An aspartate in an exposed loop marks one edge of the binding site on ribosomal silencing factor RsfS from Gammaproteobacteria. Beside that loop lies a surface of aromatic and aliphatic side chains, bordered by more acidic residues.

The target sequence: MTKVERVREALEQAKADDIVVLDVRSLTDITDTMIVASGTSTRHVTSIGRKVDDALRAAGYKPQGVEGLGDGEWVLIDCADVITHVMHPKTRAFYALEKLWSEEFGAREDGRRERGPRR

The starting binder, a helical miniprotein of 71 residues: SPFAVLKKYLGIILRKAKKKGYDKEVKEIEKNAKDELKKVSDEDWKNLTIEEVKKTPLFQYIYQIDKIIRQ

In silico complex, binder last:
Amino acid sequence: MTKVERVREALEQAKADDIVVLDVRSLTDITDTMIVASGTSTRHVTSIGRKVDDALRAAGYKPQGVEGLGDGEWVLIDCADVITHVMHPKTRAFYALEKLWSEEFGAREDGRRERGPRR
Amino acid sequence: SPFAVLKKYLGIILRKAKKKGYDKEVKEIEKNAKDELKKVSDEDWKNLTIEEVKKTPLFQYIYQIDKIIRQ
């Protein structure tokens, strides 16, 4: 099971909404994969973030940092080549930010990239 | 918070810039970004939308560094 698959599974088990997985290797040097998901409340966002961190550690990965657990508006789990963002819906205007790094600008209008997580 | 996230991103992109040998090209931007971190706090950003965060100097500095090292 890949690191990305473990994060996605943890997000699904924590009932996160609108999970998006972005391969950003051609767009930025910050990381290889960005995963973005929503929680329904600040408490839910925090809970999702903890579950992702726990799942990564249980799988033998060592997240380099977890930010934002205290406020529950925007949690970041830095696992090096995979960075996971869990956000309150009010904060999810973040989608505009991830569009800057996505090759989806045309695909958002094209439809082949506008479906949810790829299967 | 968005401030905490962007501080983390700044640290990551600066480390990668140094590893790739761009430390001279980003030196002034790094200084300006660190100065910006001193001017603002988590409380100042608590009510900002993500669109407002993207317009902040800190976000713009991260974007500039990323563009330089992606050349």

All structures and binding effects described here were predicted by computer, and none was measured. Each round made substitutions in the current lead, the best binder so far, and compared the variant with it.

## Round 1: Ser1 and Lys16

Changing serine 1 to tyrosine and lysine 16 to histidine was predicted to make the binder less sticky toward the target. Lys16 had hydrogen-bonded to the backbone of target Asp29 and Ile30, whereas Ser1 only grazed target Trp74. The shorter, mostly neutral histidine may have served that loop poorly, but the variant could not be placed reliably.

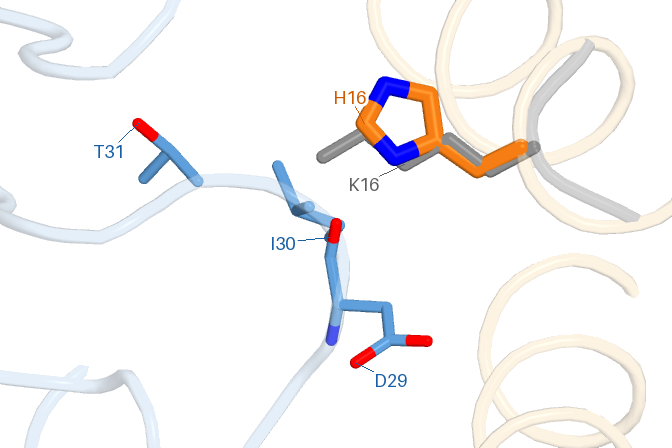
Lysine 16 (gray) to histidine (orange), overlaid on the earlier design's pose, with target Asp29, Ile30 and Thr31 in blue. Each close-up shows one of several predicted models, with close polar atoms joined by dashes; the discussion ignores those that don't recur across predictions.

## Round 2: Ser1 and Ile13

The computed effect of serine 1 to alanine with isoleucine 13 to glutamine was detrimental. Ile13 had rested against target Ile30, and a polar amide plausibly made a poorer partner for that hydrocarbon side chain. With no dependable structure, neither substitution could be singled out.

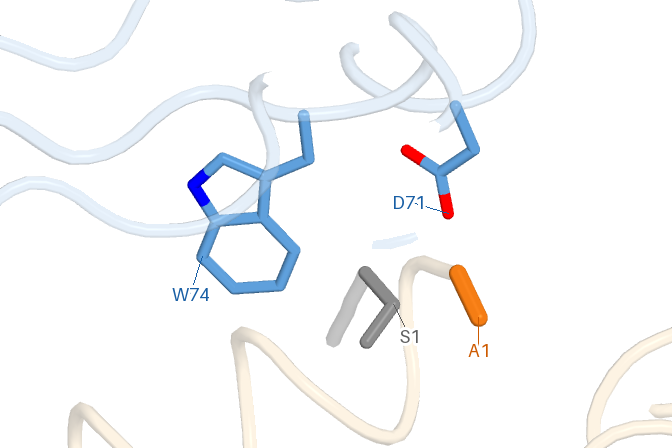
Serine 1 to alanine, with target Asp71 and Trp74.

## Round 3: Lys16 and Glu51

The variant carrying lysine 16 to methionine and glutamate 51 to aspartate was predicted to engage the target less strongly than the current lead. Its placement was again uncertain. Glu51 had made no lasting target contact, so suspicion fell on position 16, where methionine lacked the amino group that had bonded to the target loop.

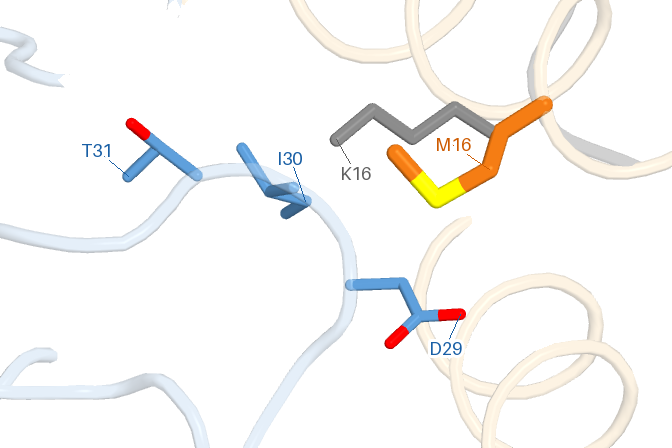
Lysine 16 to methionine, overlaid on the earlier design's pose, with target Asp29, Ile30 and Thr31.

## Round 4: Lys8 and Ile12

Switching lysine 8 to tyrosine and isoleucine 12 to lysine gave a stronger predicted binder, which became the current lead. Tyr8 kept the packing against target Glu67 and Leu76, extended it to Gly65 and Asp78, and hydrogen-bonded to Asp78. Where Ile12 had only brushed target Ile30, Asp78 and Ile83, Lys12 settled against them, forming a salt bridge with Asp78 and a hydrogen bond to Gln64.

Both new side chains combine a nonpolar body with a polar tip, which probably suited this mixed surface, though their contributions were not separated. Elsewhere, binder Lys16 gained a salt bridge to target Asp29.

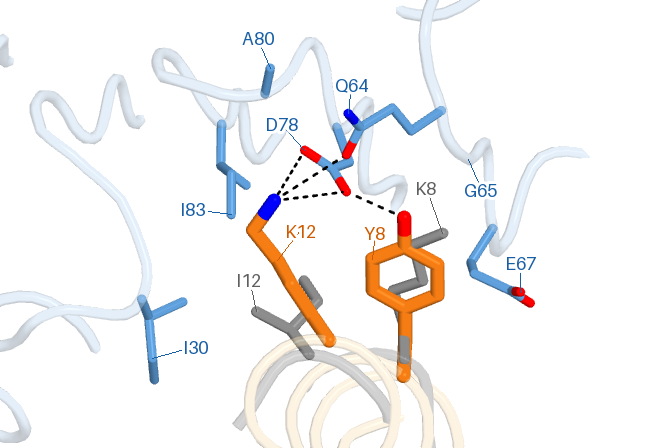
Lysine 8 to tyrosine and isoleucine 12 to lysine, with target Ile30, Gln64, Gly65, Glu67, Asp78 and Ile83.

## Round 5: Ile50 and Arg70

When isoleucine 50 to tryptophan and arginine 70 to threonine were modeled, the stability of the complex was about the same, and neither was kept. Trp50 traded contact with target Tyr95 and Leu100 for Trp74. Thr70 stayed against target Thr28 and bonded to the backbone of Asp29 instead of Ser26. Gains and losses may have canceled.

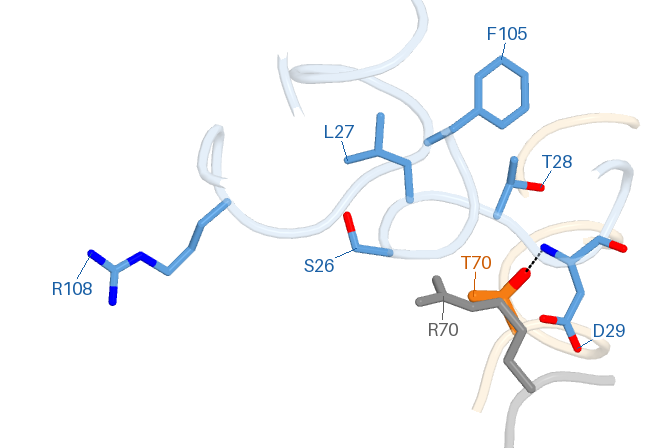
Arginine 70 to threonine, with target Ser26, Leu27, Thr28 and Asp29.

## Round 6: Ile13

After isoleucine 13 to leucine, predicted affinity was on a par with the current lead, which stayed in place. Both isomers packed against target Ile30, so the contact apparently tolerated a shift in side-chain branching.

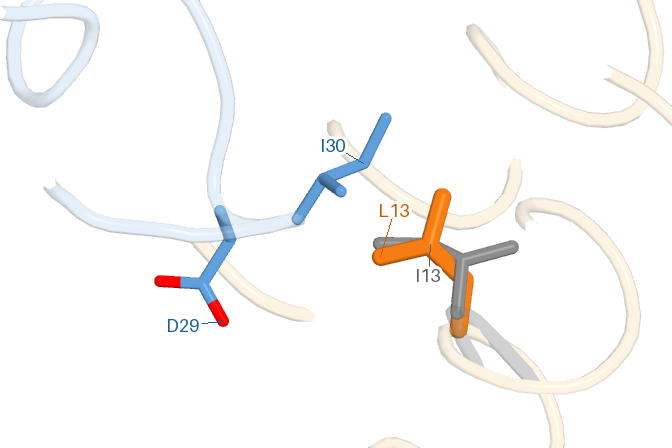
Isoleucine 13 to leucine, with target Asp29 and Ile30.

## Round 7: Pro2

Changing proline 2 to methionine made the binder stickier in the prediction, and the substitution was carried forward. Both residues lay against target Trp74 and Tyr95, so no new partner explained the gain. The long, flexible methionine may simply have fitted those aromatic rings better.

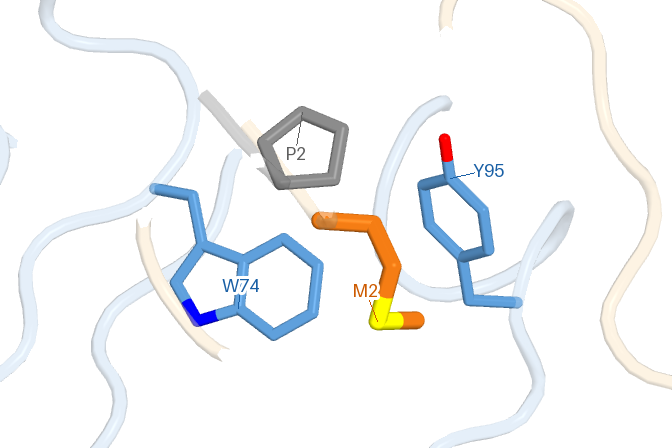
Proline 2 to methionine, with target Trp74 and Tyr95.

## Round 8: Ile13 and Ile69

The predicted effect of isoleucine 13 to leucine with isoleucine 69 to asparagine was favorable, and both entered the current lead. Leu13 touched target Asp29 as well as Ile30, while Asn69 kept its predecessor's packing against Asp29 and added a hydrogen bond to it. Leucine alone had been neutral in an earlier lead, which pointed to position 69 or the combination, without establishing the new bond as the cause.

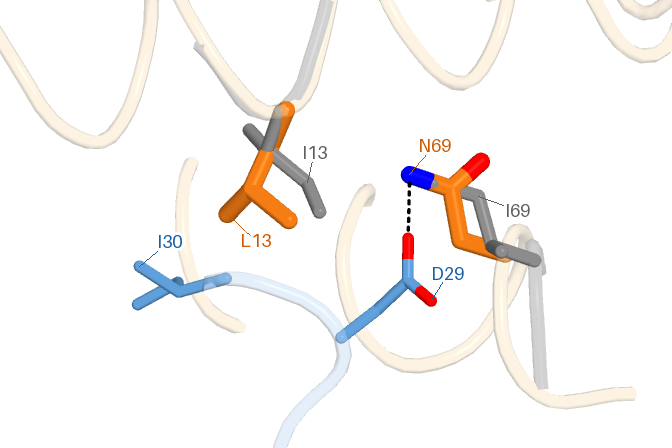
Isoleucine 13 to leucine and isoleucine 69 to asparagine, with target Asp29 and Ile30.

## Round 9: Asp66

The aspartate 66 to glutamate variant was computed to engage the target less strongly than the current lead. Glu66 preserved the hydrogen bonds to target Thr28 and the Asp29 backbone, and even reached Phe105. However, binder Asn69 lost its bond to target Asp29, and binder Arg70 its packing against target Leu27 and Thr28. The extra methylene seemingly disturbed how its neighbors met the loop.

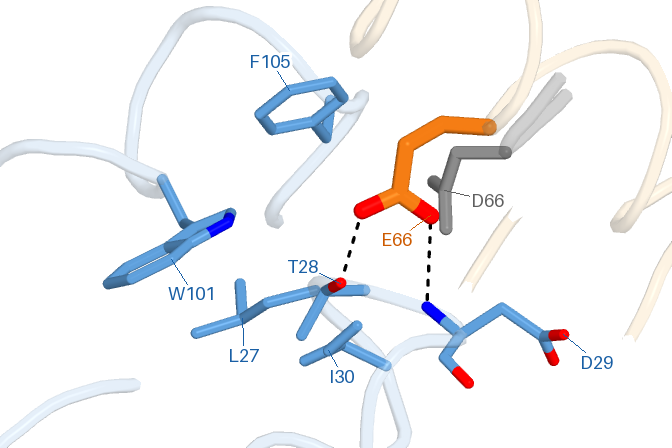
Aspartate 66 to glutamate, with target Leu27, Thr28, Asp29 and Phe105.

## Round 10: Ile50

Switching isoleucine 50 to leucine left an equally good predicted binder, and the change was not adopted. Either side chain leaned on target Leu100, consistent with their similar size and hydrophobicity.

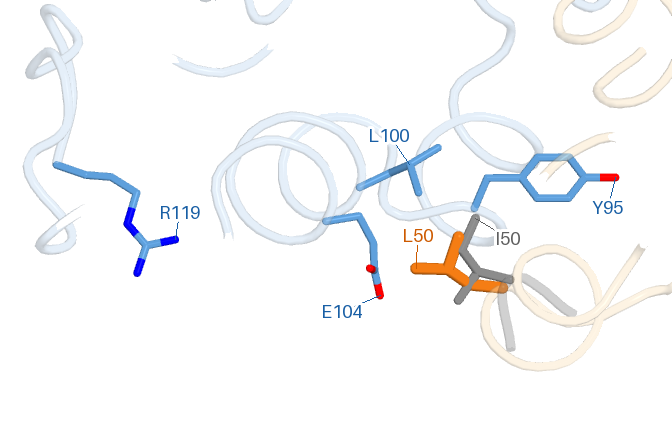
Isoleucine 50 to leucine, with target Tyr95 and Leu100.

## Round 11: Asn69

When asparagine 69 to leucine was modeled, the complex was about as stable as before, so Asn69 stayed. Leucine still packed against target Asp29 but could not hydrogen-bond to it. That bond therefore looked dispensable, perhaps because an exposed polar group can bond to water nearly as well.

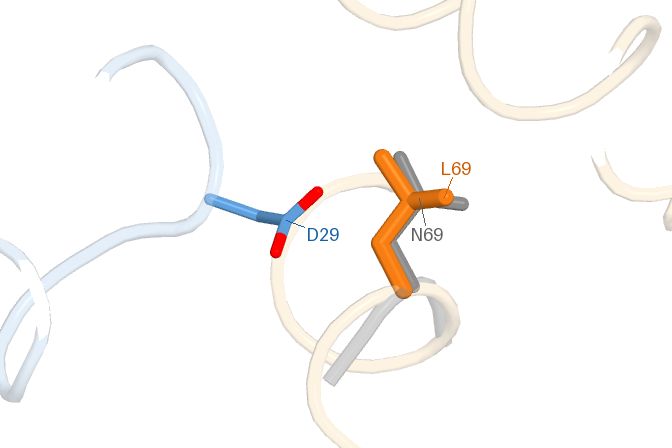
Asparagine 69 to leucine, with target Asp29.

## Round 12: Thr49

After threonine 49 to leucine, the binder showed a loss in predicted affinity. Thr49, in a binder loop, had only skimmed target Phe94, and Leu49 made no consistent contact. The interface did not explain the result, though threonine just ahead of a helix often caps it, a job leucine cannot do.

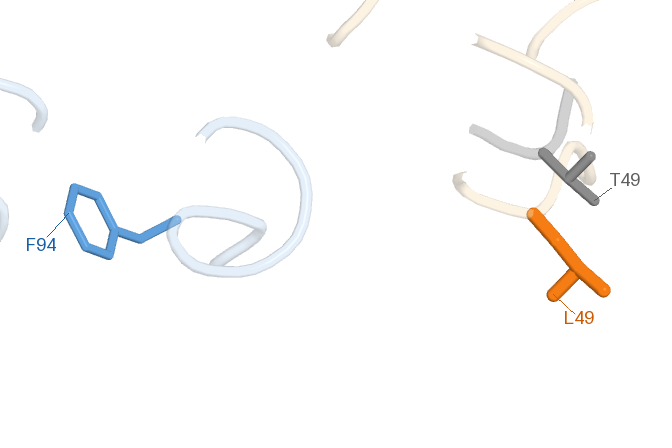
Threonine 49 to leucine, with target Phe94.

## Round 13: Ser1

Changing serine 1 to glutamine was predicted to leave the binder no more or less sticky, and serine was retained. A glancing contact with target Trp74 gave way to packing against Glu73, which probably counted for little at a mobile chain end.

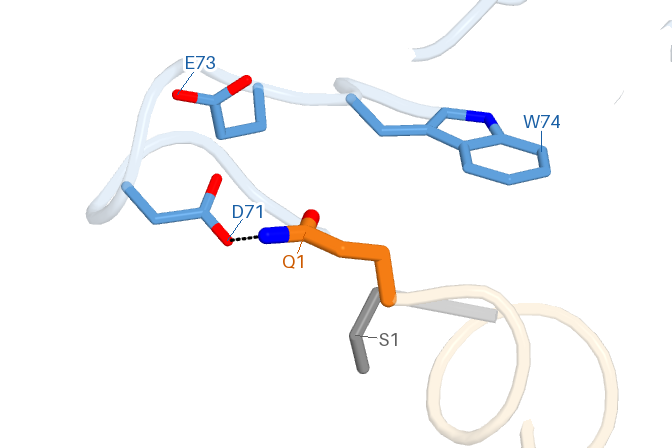
Serine 1 to glutamine, with target Asp71, Glu73 and Trp74.

## Round 14: Trp45

The computed effect of tryptophan 45 to tyrosine was favorable, and this variant became the current lead. Both rings, in the binder's third helix, made only marginal contact with target Tyr95, leaving the gain unexplained by the interface. The smaller ring might have sat better within the binder itself.

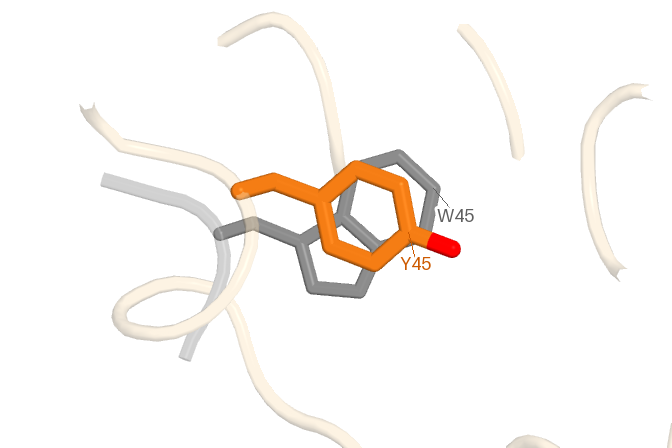
Tryptophan 45 to tyrosine, with no target residue near enough to draw.

## Round 15: Ser1 and Phe59

The variant with serine 1 to histidine and phenylalanine 59 to alanine was predicted to engage the target far less strongly than the current lead. His1 gained a hydrogen bond to target Asp71, but Ala59 lost the packing that phenylalanine had made against target Leu100 and Phe105. Removing that large hydrophobic ring was the likelier cause, although it was not tested alone.

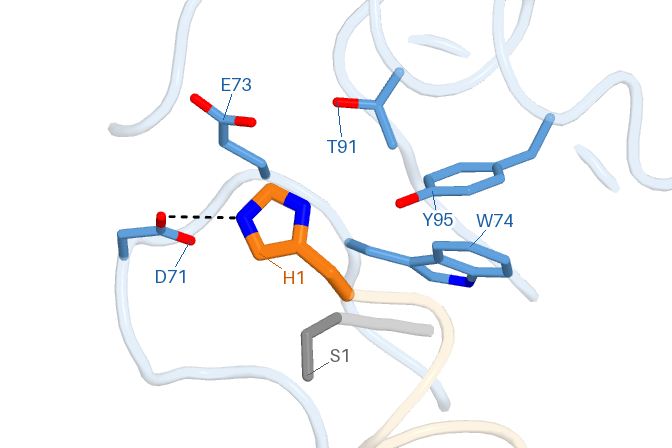
Serine 1 to histidine, with target Asp71, Glu73 and Trp74.

## Round 16: Phe59 and Arg70

Switching phenylalanine 59 to proline and arginine 70 to leucine left a much weaker predicted binder. Pro59 scarcely reached target Phe105, lost Leu100 and may have distorted its own helix. Leu70 stayed against target Thr28 and Asp29 but gave up the backbone bonds to Ser26 and Leu27. Either could have contributed, though this steep drop and the previous one shared the loss of binder Phe59.

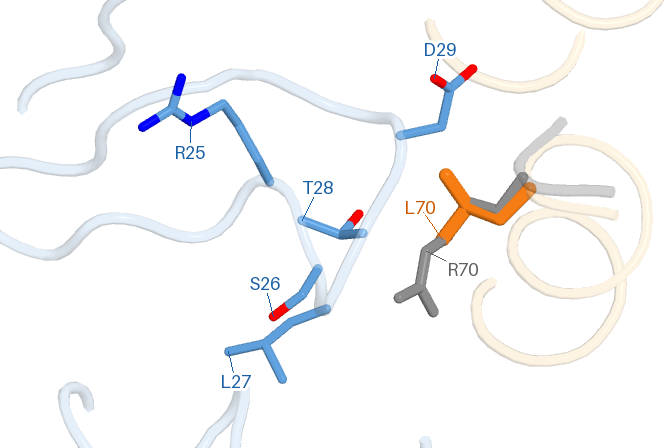
Arginine 70 to leucine, with the target segment from Arg25 to Asp29.

## Round 17: Lys46 and Asn69

When lysine 46 to proline and asparagine 69 to leucine were modeled, the complex was destabilized. Position 46 lost a faint contact with target Tyr95, and position 69 its hydrogen bond to target Asp29. Since Leu69 alone had been neutral, proline was the probable culprit, perhaps by straining the binder's third helix.

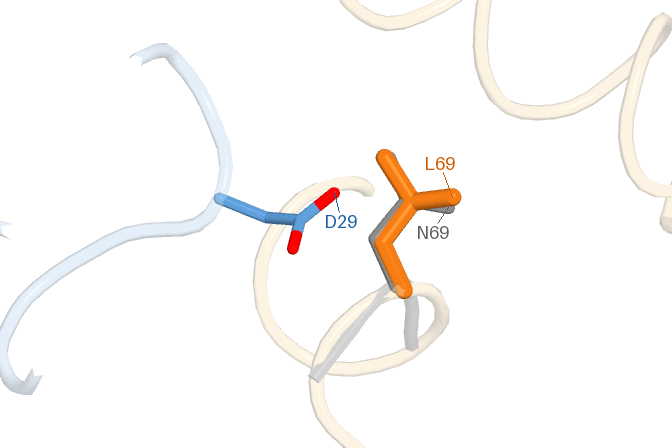
Asparagine 69 to leucine, with target Asp29.

## The resulting design

The best design was the lead from round 14, predicted to bind far better than the start. It carried Met2, Tyr8, Lys12, Leu13, Tyr45 and Asn69.

Its sequence: SMFAVLKYYLGKLLRKAKKKGYDKEVKEIEKNAKDELKKVSDEDYKNLTIEEVKKTPLFQYIYQIDKINRQ

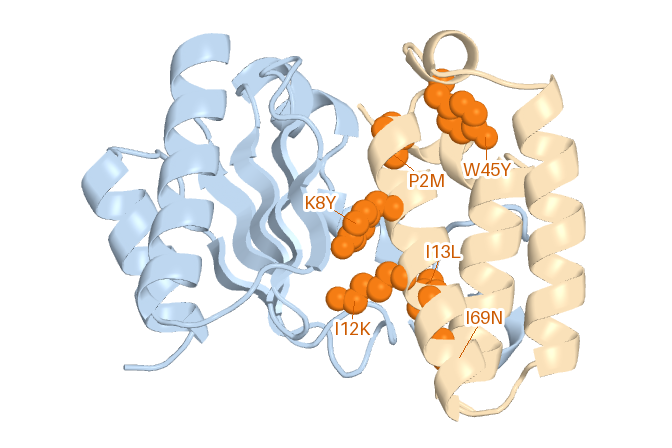
The final complex, with the target pale blue, the binder pale orange and side chains that differ from the start as orange spheres.

## What RsfS wanted from a binder

The predictions favored hydrogen-bond donors and positive charge around two target aspartates. Binder Tyr8 and Lys12, introduced together, met target Asp78, while binder Lys16 and Lys20 formed salt bridges with target Asp29. Along that same target loop, binder position 66 did better with aspartate than glutamate, Arg70 bonded to the target backbone, and position 69 accepted asparagine or leucine.

They also favored covering the target's hydrophobic side chains: binder Met2 and Val5 against Trp74, binder Tyr9 and Leu13 against Ile30, and a large ring at binder position 59 against Leu100 and Phe105. Away from the main contacts, tyrosine was preferred to tryptophan at binder position 45, and threonine to leucine at 49. On the less certain evidence of paired substitutions, the changes to avoid in the binder were removing Phe59 or Lys16, making position 13 polar, and introducing proline into a helix.